# Mutating a minibinder against a DUF3060 protein

The target is a DUF3060 domain-containing protein from Acinetobacter.

Target sequence: MYKNFIPSLLLITVLASPTLYADTEFTRAEIFVNSPDTVASYDCEGRNVTVRGPDSRLTLKGNCPVVNVIAPDCTIHVDAVNKIQISGPKSKVYYKRSLHPSRFVQVKSFGPNSAAYQVR

Starting binder: SFSEVVQVENAISRAEAERKLREALARGQRVWALVQRDDDPDDIVVVYPQSIEGGRVRAFRADGSGELIEVSVERLLWLAIENN

Backbone model:
């Protein structure tokens, strides 16, 4: 129920734009980044992250067990991770540390010019 | 970067995305798209479109599976056309 009695040009104009999906969707186990050109920082809180929006620039804080970059031309910085998969060409993931006791991070990089790099 | 990104928000931008998809495929450009599958509306996937006929887009999933899917062009959410 609308409480807004203000004839706000902001409410009517902005809300008339249809959106078929959420820009970034959070569930208990997952973060889905869906929109192109997303520039954001998220705390994973143990959730997996799937990047579907091209040309995204993300900082992923905390424990992000799986980072799956489907979209091209993304730059992802992640604190802690176990597995990185990069399908999108030109997408890069920079990770600080592994969540695994052995310090292993599984990297599967399929896209041309895609890569993951460990950073401090 | 991509040379063009078209986000589908209405019928006008959907028609533009469809036209640009047809043009890009005809020029042999690489195209990526986000689509919502017909039989599972919660199944939102990034695909690599190959062809479009009769309002249907045939595309490979961009997740390494190699799965070929077919979706209505009405299910496009965004289109990204790669620079040469």
């Amino acid at each position: 129920m609308y409480k807004n009695f203000i004839p706000s040009l902001l409410l009517i104009t902005v809300l008339a734009s249809p959106t078929l999906y959420a820009d970034t969707e959070f569930t208990r186990a997952e973060i889905f980044v869906n929109s192109p050109d997303t520039v954001a920082s998220y705390d994973c809180e143990g959730r997996n992250v799937t990047v579907r929006g091209p040309d995204s620039r993300l900082t992923l804080k905390g424990n992000c067990p799986v980072v799956n970059v489907i979209a091209p031309d993304c730059t992802i910085h992640v604190d802690a991770v176990n597995k990185i998969q990069i399908s999108g060409p030109k997408s890069k993931v920079y990770y600080k540390r592994s969540l695994h006791p052995s310090r292993f991070v599984q990297v599967k990089s399929f896209g041309p010019n895609s890569a993951a790099y460990q950073v401090r | 970067s991509f040379s063009e990104v078209v986000q589908v928000e209405n019928a006008i931008s959907r028609a533009e995305a469809e036209r640009k998809l047809r043009e890009a495929l005809a020029r042999g450009q690489r195209v990526w798209a986000l689509v919502q599958r017909d039989d599972d509306p919660d199944d939102i996937v990034v695909v690599y479109p190959q062809s479009i006929e009769g309002g249907r887009v045939r595309a490979f999933r961009a997740d390494g599976s190699g799965e070929l899917i077919e979706v209505s062009v009405e299910r496009l959410l965004w289109l990204a056309i790669e620079n040469n």

All structures and outcomes here are computed, and no experiment backs them.

## Binder strands 6 and 3

Problem: Is L77F, in strand 6, predicted to make the binder stickier?

Solution: No, less sticky. Leu77 packs against target Tyr21, whereas the phenylalanine variant has no reliable pose. A rigid ring may fit this spot less well than leucine. The starting design remains the parent, the best design so far and the base for each new variant.

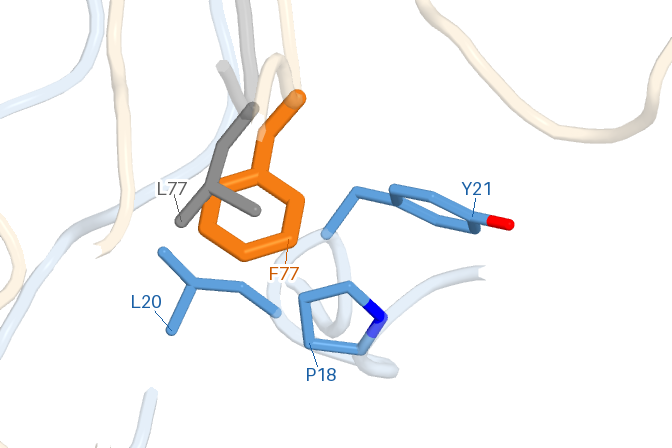
L77F beside target Leu20 and Tyr21, with the old side chain gray, the new one orange and target residues blue. Here and below, any dashes link polar atoms that lie close in one sampled model; the discussion ignores those that don't recur across predictions.

Problem: What is the expected affinity change for I44L, in strand 3?

Solution: None to speak of, so the parent stays. Ile44 packs against target Arg52 and makes a backbone hydrogen bond to it. Leucine, equal in size but branched differently, only grazes target Asn34 and Arg52, apparently at little cost.

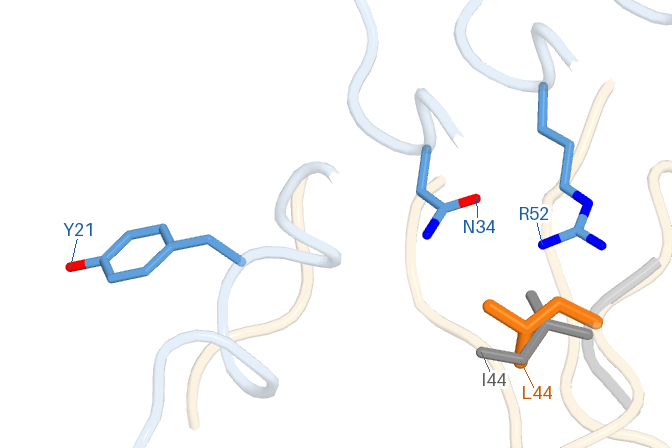
I44L near target Tyr21, Asn34 and Arg52.

Problem: Does W78I, in strand 6, improve predicted recognition of the target?

Solution: No, recognition worsens greatly. Trp78 lies against target Pro36 and Pro54 and hydrogen-bonds to the backbone of target Asn34. Isoleucine has neither a broad ring to lay against prolines nor a side-chain NH to donate, which may explain why the variant cannot be placed with confidence.

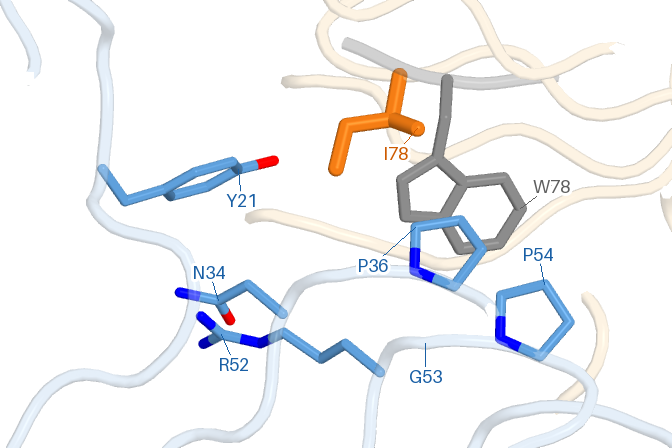
W78I among target Asn34, Pro36 and Pro54.

## The chain ends and strand 2

Problem: Are S1R, N10F and W78D together enhancing, neutral or detrimental to predicted affinity?

Solution: Strongly detrimental, with no dependable pose. In the parent, Ser1 makes a backbone hydrogen bond to target Asp73, and Asn10 has no lasting contact. Replacing Trp78 with a small, charged residue beside the target's prolines is a plausible cause, but the mutations cannot be separated.

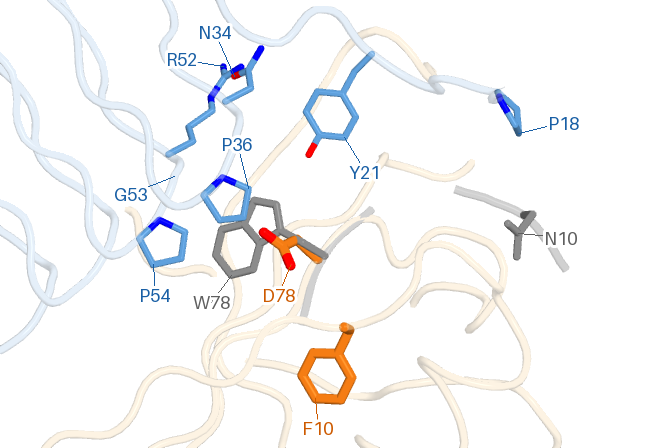
W78D and N10F, laid onto the parent's pose, with target Pro18, Asn34, Pro36 and Pro54.

Problem: Is modelled binding tighter, looser or the same with E82I, in strand 6?

Solution: Much looser, and the pose becomes uncertain. Glu82 only brushes target Pro89, so the contacts do not explain a loss this large.

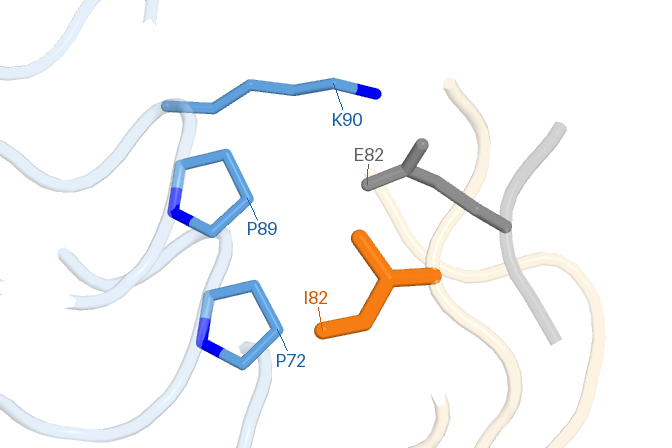
E82I, laid onto the parent's pose, near target Pro72, Pro89 and Lys90.

Problem: Should we expect L34F, in strand 2, to make the binder stickier?

Solution: No, less sticky. Binder Leu34 rests against target Tyr21 and Arg52, and with phenylalanine no convincing pose emerges. The site may need leucine's shape as well as its hydrophobicity.

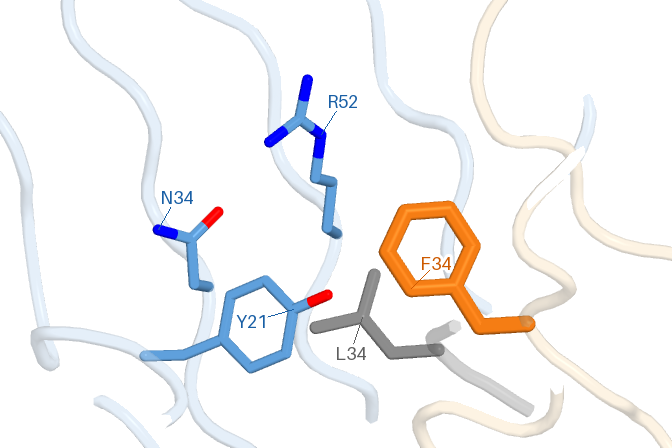
L34F beside target Tyr21, Asn34 and Arg52.

Problem: What affinity change is expected from S1Y, at the binder's N-terminus?

Solution: A decrease, with the binder's placement in doubt. Ser1 bonds to target Asp73 through the backbone, which tyrosine could also do in principle, so the cause is unclear.

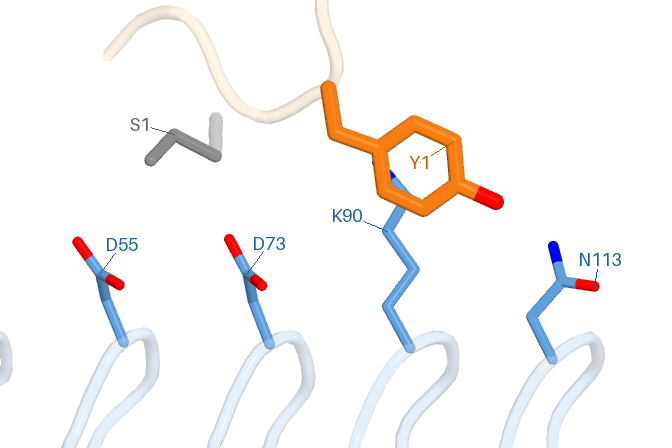
S1Y, laid onto the parent's pose, near target Asp73 and Lys90.

Problem: Do L34K, D63A and L77M together improve predicted recognition?

Solution: No, it worsens sharply and no pose can be trusted. Both leucines pack against target Tyr21, while Asp63, in a binder loop, skims target Ile70, Gln85 and Ser87. Lysine would bring a positive charge near target Arg52, but no single mutation can be blamed.

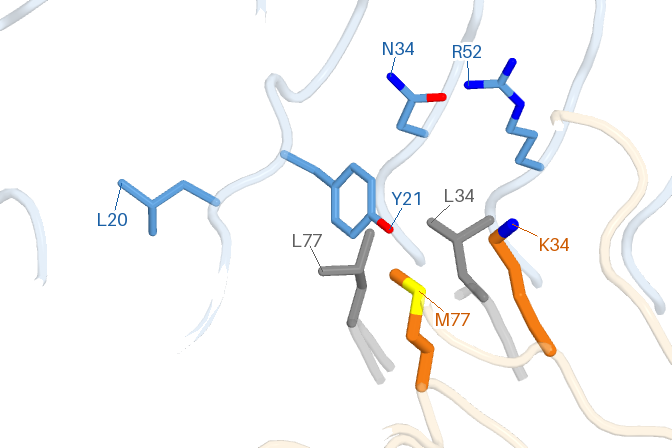
L34K and L77M with target Leu20, Tyr21 and Arg52.

Problem: How would you classify the computed effect of L34G on affinity: enhancing, neutral or detrimental?

Solution: Strongly detrimental, leaving the pose unresolved. Glycine removes the side chain that meets target Tyr21 and Arg52, and its flexibility may also weaken the binder's strand.

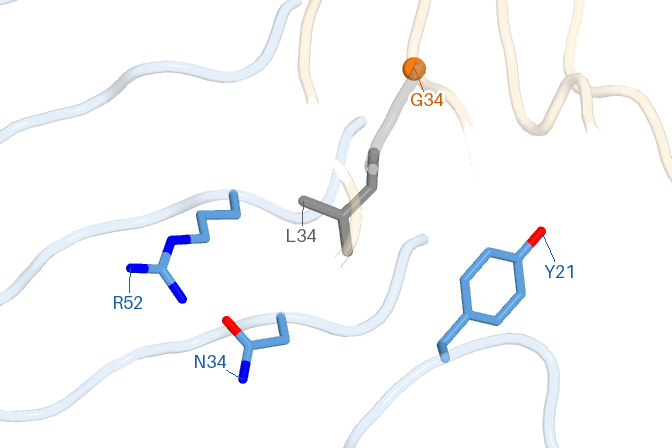
L34G beside target Tyr21, Asn34 and Arg52.

## The N-terminal region and the binder's sheet

Problem: What is your verdict on E9K, in a loop after strand 1: tighter, looser or the same predicted binding?

Solution: Tighter. Glu9 has no stable target contact, whereas Lys9 forms a salt bridge with target Asp23. Reversing the charge probably suits this acidic neighbour. Binder Gln7 also gains a hydrogen bond to target Ser35. This variant becomes the parent.

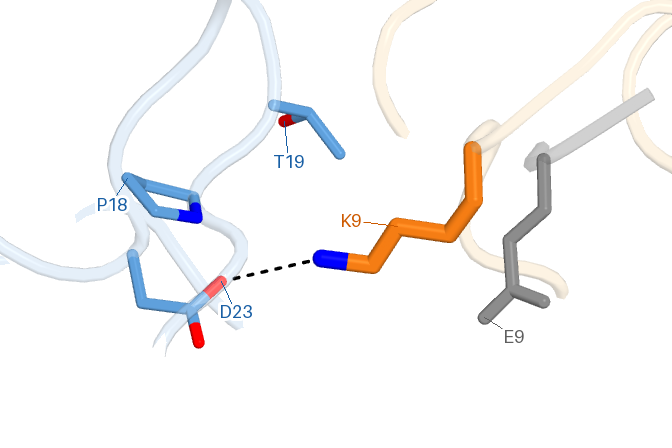
E9K near target Pro18, Thr19 and Asp23.

Problem: Does A80G, in strand 6, make the modelled binder stickier?

Solution: No, less sticky. Ala80 lightly touches target Pro54, and glycine has no lasting contact. The pose shifts, and binder Gln7 stops packing against target Pro36. The methyl group may help seat the binder or steady its strand.

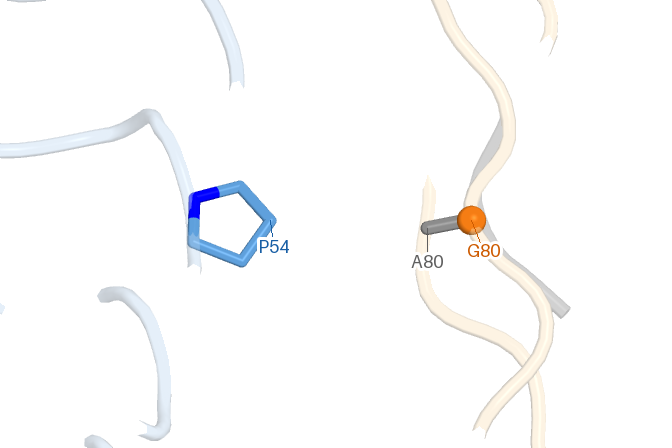
A80G beside target Pro54.

Problem: What affinity change is expected from I44L now that the parent carries Lys9?

Solution: None to speak of, and it is not kept. Isoleucine's packing against target Arg52 gives way to glancing contacts with target Tyr21, Asn34 and Arg52. Binder Trp78 gains packing on target Tyr21 while binder Gln7 loses its bond to target Ser35, changes that may offset each other.

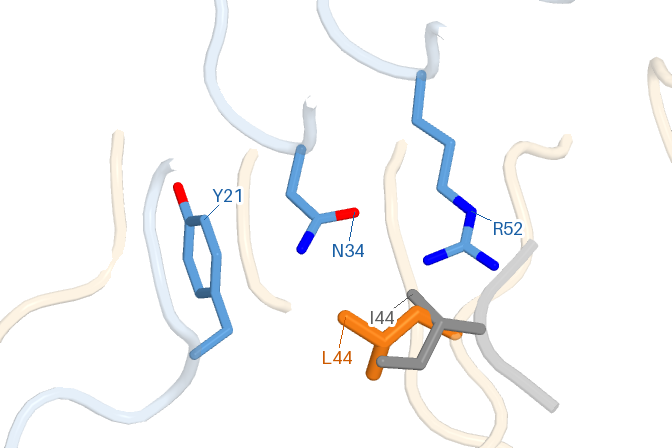
I44L in the Lys9 parent, near target Tyr21, Asn34 and Arg52.

Problem: Do S1E, D63L and W78N together confer better predicted recognition?

Solution: No, far worse, with no credible pose. In this parent, Ser1 and Asp63 make backbone hydrogen bonds to target Asp73 and Ser87, respectively. Asparagine can donate a hydrogen bond but cannot cover the target's prolines as Trp78 does, though any of the mutations could contribute.

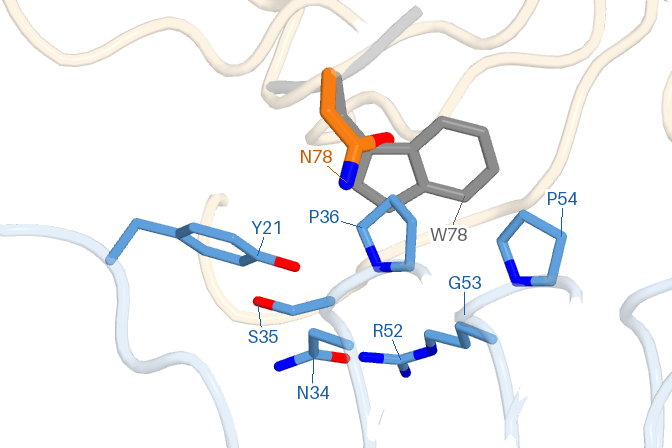
W78N, laid onto the parent's pose, among target Asn34, Pro36 and Pro54.

Problem: Is F2I, in the N-terminal loop, enhancing, neutral or detrimental to predicted affinity?

Solution: Enhancing. Phe2 packs against target Pro54 and Pro72. Ile2 keeps only the Pro72 packing but makes a backbone hydrogen bond to target Asp73, while Ser1 loses its own.

Elsewhere in the binder, Trp78 gains packing on target Tyr21, Gln7 loses its bond to target Ser35, and Leu34 eases off target Arg52. The smaller side chain may let the binder settle better, though these mixed changes give no clear cause. The new parent carries E9K and F2I.

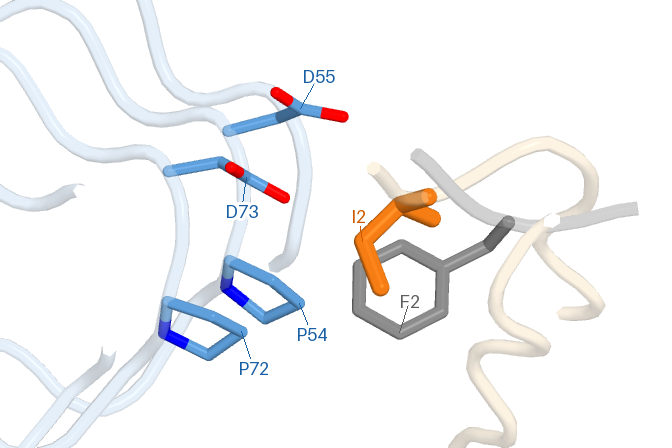
F2I near target Pro54, Pro72 and Asp73.

Problem: Is predicted binding tighter, looser or the same with R30A, Q36K and I44L together?

Solution: Tighter, and all three pass into the parent. Binder loop position 30 has no steady contact before or after, and position 36, in strand 2, still only grazes target Leu20. Leu44 packs against target Arg52, where Ile44 only brushed target Tyr21 and Arg52. That closer fit may help, but I44L alone was neutral in earlier parents, so the credit belongs to the set.

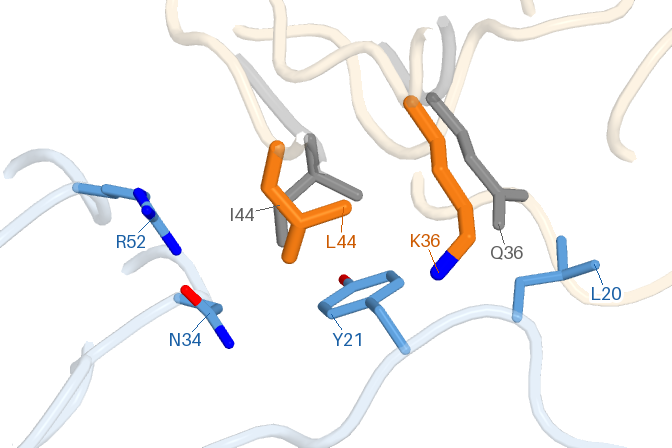
I44L and Q36K with target Leu20, Tyr21 and Arg52.

Problem: Is V8T, just after strand 1, expected to make the binder stickier?

Solution: No, less sticky. Val8 packs against target Leu20, which threonine hardly reaches. The two side chains are similar in shape, so the likely cause is trading a methyl for a polar hydroxyl beside a hydrophobic partner.

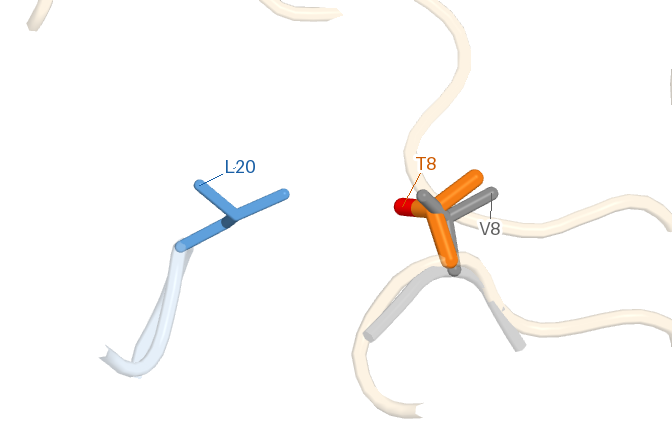
V8T beside target Leu20.

Problem: What is the expected affinity change for K36S, in strand 2?

Solution: None to speak of, and the parent keeps lysine. Binder Lys36 only skims target Leu20, and serine has no lasting contact. Neither lysine's length nor its charge seems to matter much here.

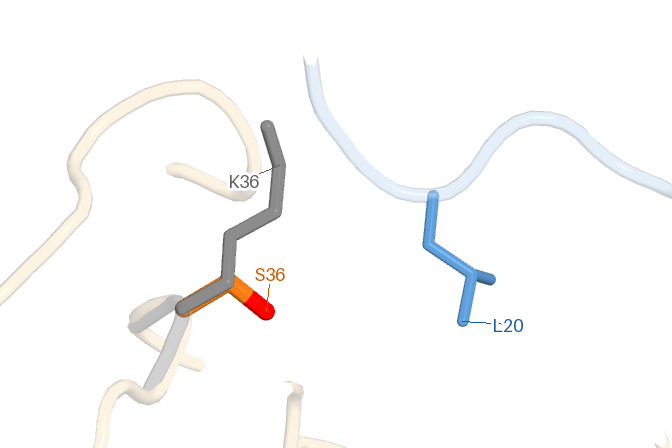
K36S near target Leu20.

## Binder strands 6 and 2

Problem: Does W78M improve modelled recognition of the target?

Solution: No, it worsens greatly. Trp78 now packs against target Tyr21, Pro36 and Pro54 and bonds to the backbone of target Asn34. Methionine retains only the Pro54 packing.

The pose shifts: binder Trp32 gains target Ile70 and Ala71, but binder Leu34, Val46 and Leu77 lose their packing on target Tyr21, Arg52 and Leu20, respectively. The ring at position 78 thus appears to anchor the wider interface.

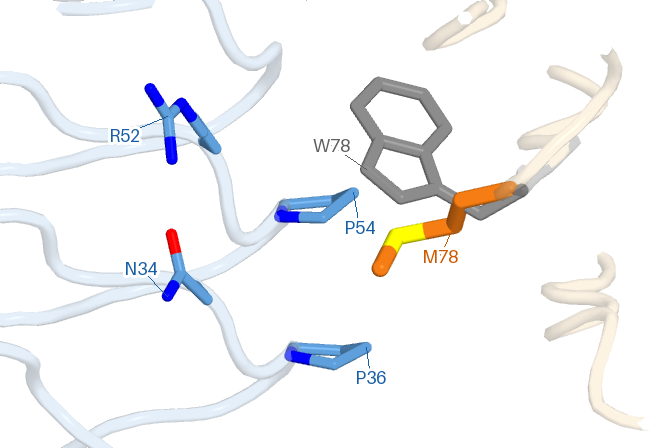
W78M, with the parent laid onto the new pose, near target Asn34, Pro36, Arg52 and Pro54.

Problem: Is L34W enhancing, neutral or detrimental to predicted affinity?

Solution: Strongly detrimental. Tryptophan keeps leucine's packing against target Tyr21 and Arg52 and adds target Asn34, so the contacts alone do not explain the loss. Since phenylalanine and glycine also fare worse, the site probably needs a close match in size and shape.

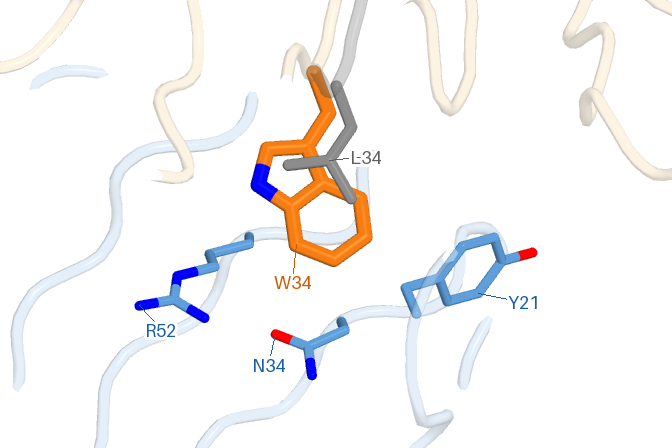
L34W against target Tyr21, Asn34 and Arg52.

## The whole interface

The best design carries F2I, E9K, R30A, Q36K and I44L. It is predicted to bind far better than the starting design, with a confidently modelled interface.

Final binder: SISEVVQVKNAISRAEAERKLREALARGQAVWALVKRDDDPDDLVVVYPQSIEGGRVRAFRADGSGELIEVSVERLLWLAIENN

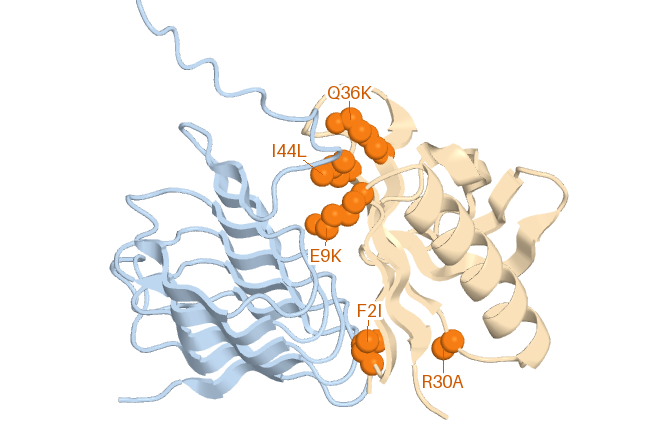
The final complex, with the target pale blue, the binder pale orange and side chains that differ from the start as orange spheres.

The predictions favor a largely hydrophobic binder face built around Trp78, whose ring meets target Tyr21, Pro36 and Pro54 and which hydrogen-bonds to the backbone of target Asn34. They favor leucine at binder position 34, against target Tyr21 and Arg52, and at 77, against target Leu20 and Tyr21. Target Leu20 also prefers nonpolar Val8 to threonine.

Target Arg52 accepts leucine or isoleucine at binder position 44, and target Pro72 pairs well with Ile2. Lysine is favored over glutamate at binder position 9, although its salt bridge to target Asp23 is not among the final design's steady contacts.

Several binder residues contribute without having been varied. Val5 and Gln7 pack against target Pro36, and Gln7 also hydrogen-bonds to target Tyr21. Trp32 meets target Pro72 and Pro89, and Val46 meets target Arg52 and Ile70.

In the binder, the predictions argue against replacing Trp78, placing aromatic rings at 34 or 77, and putting glycine at 34 or 80. They also disfavor tyrosine at 1 and isoleucine at 82, so a position with little side-chain contact is not necessarily free to change.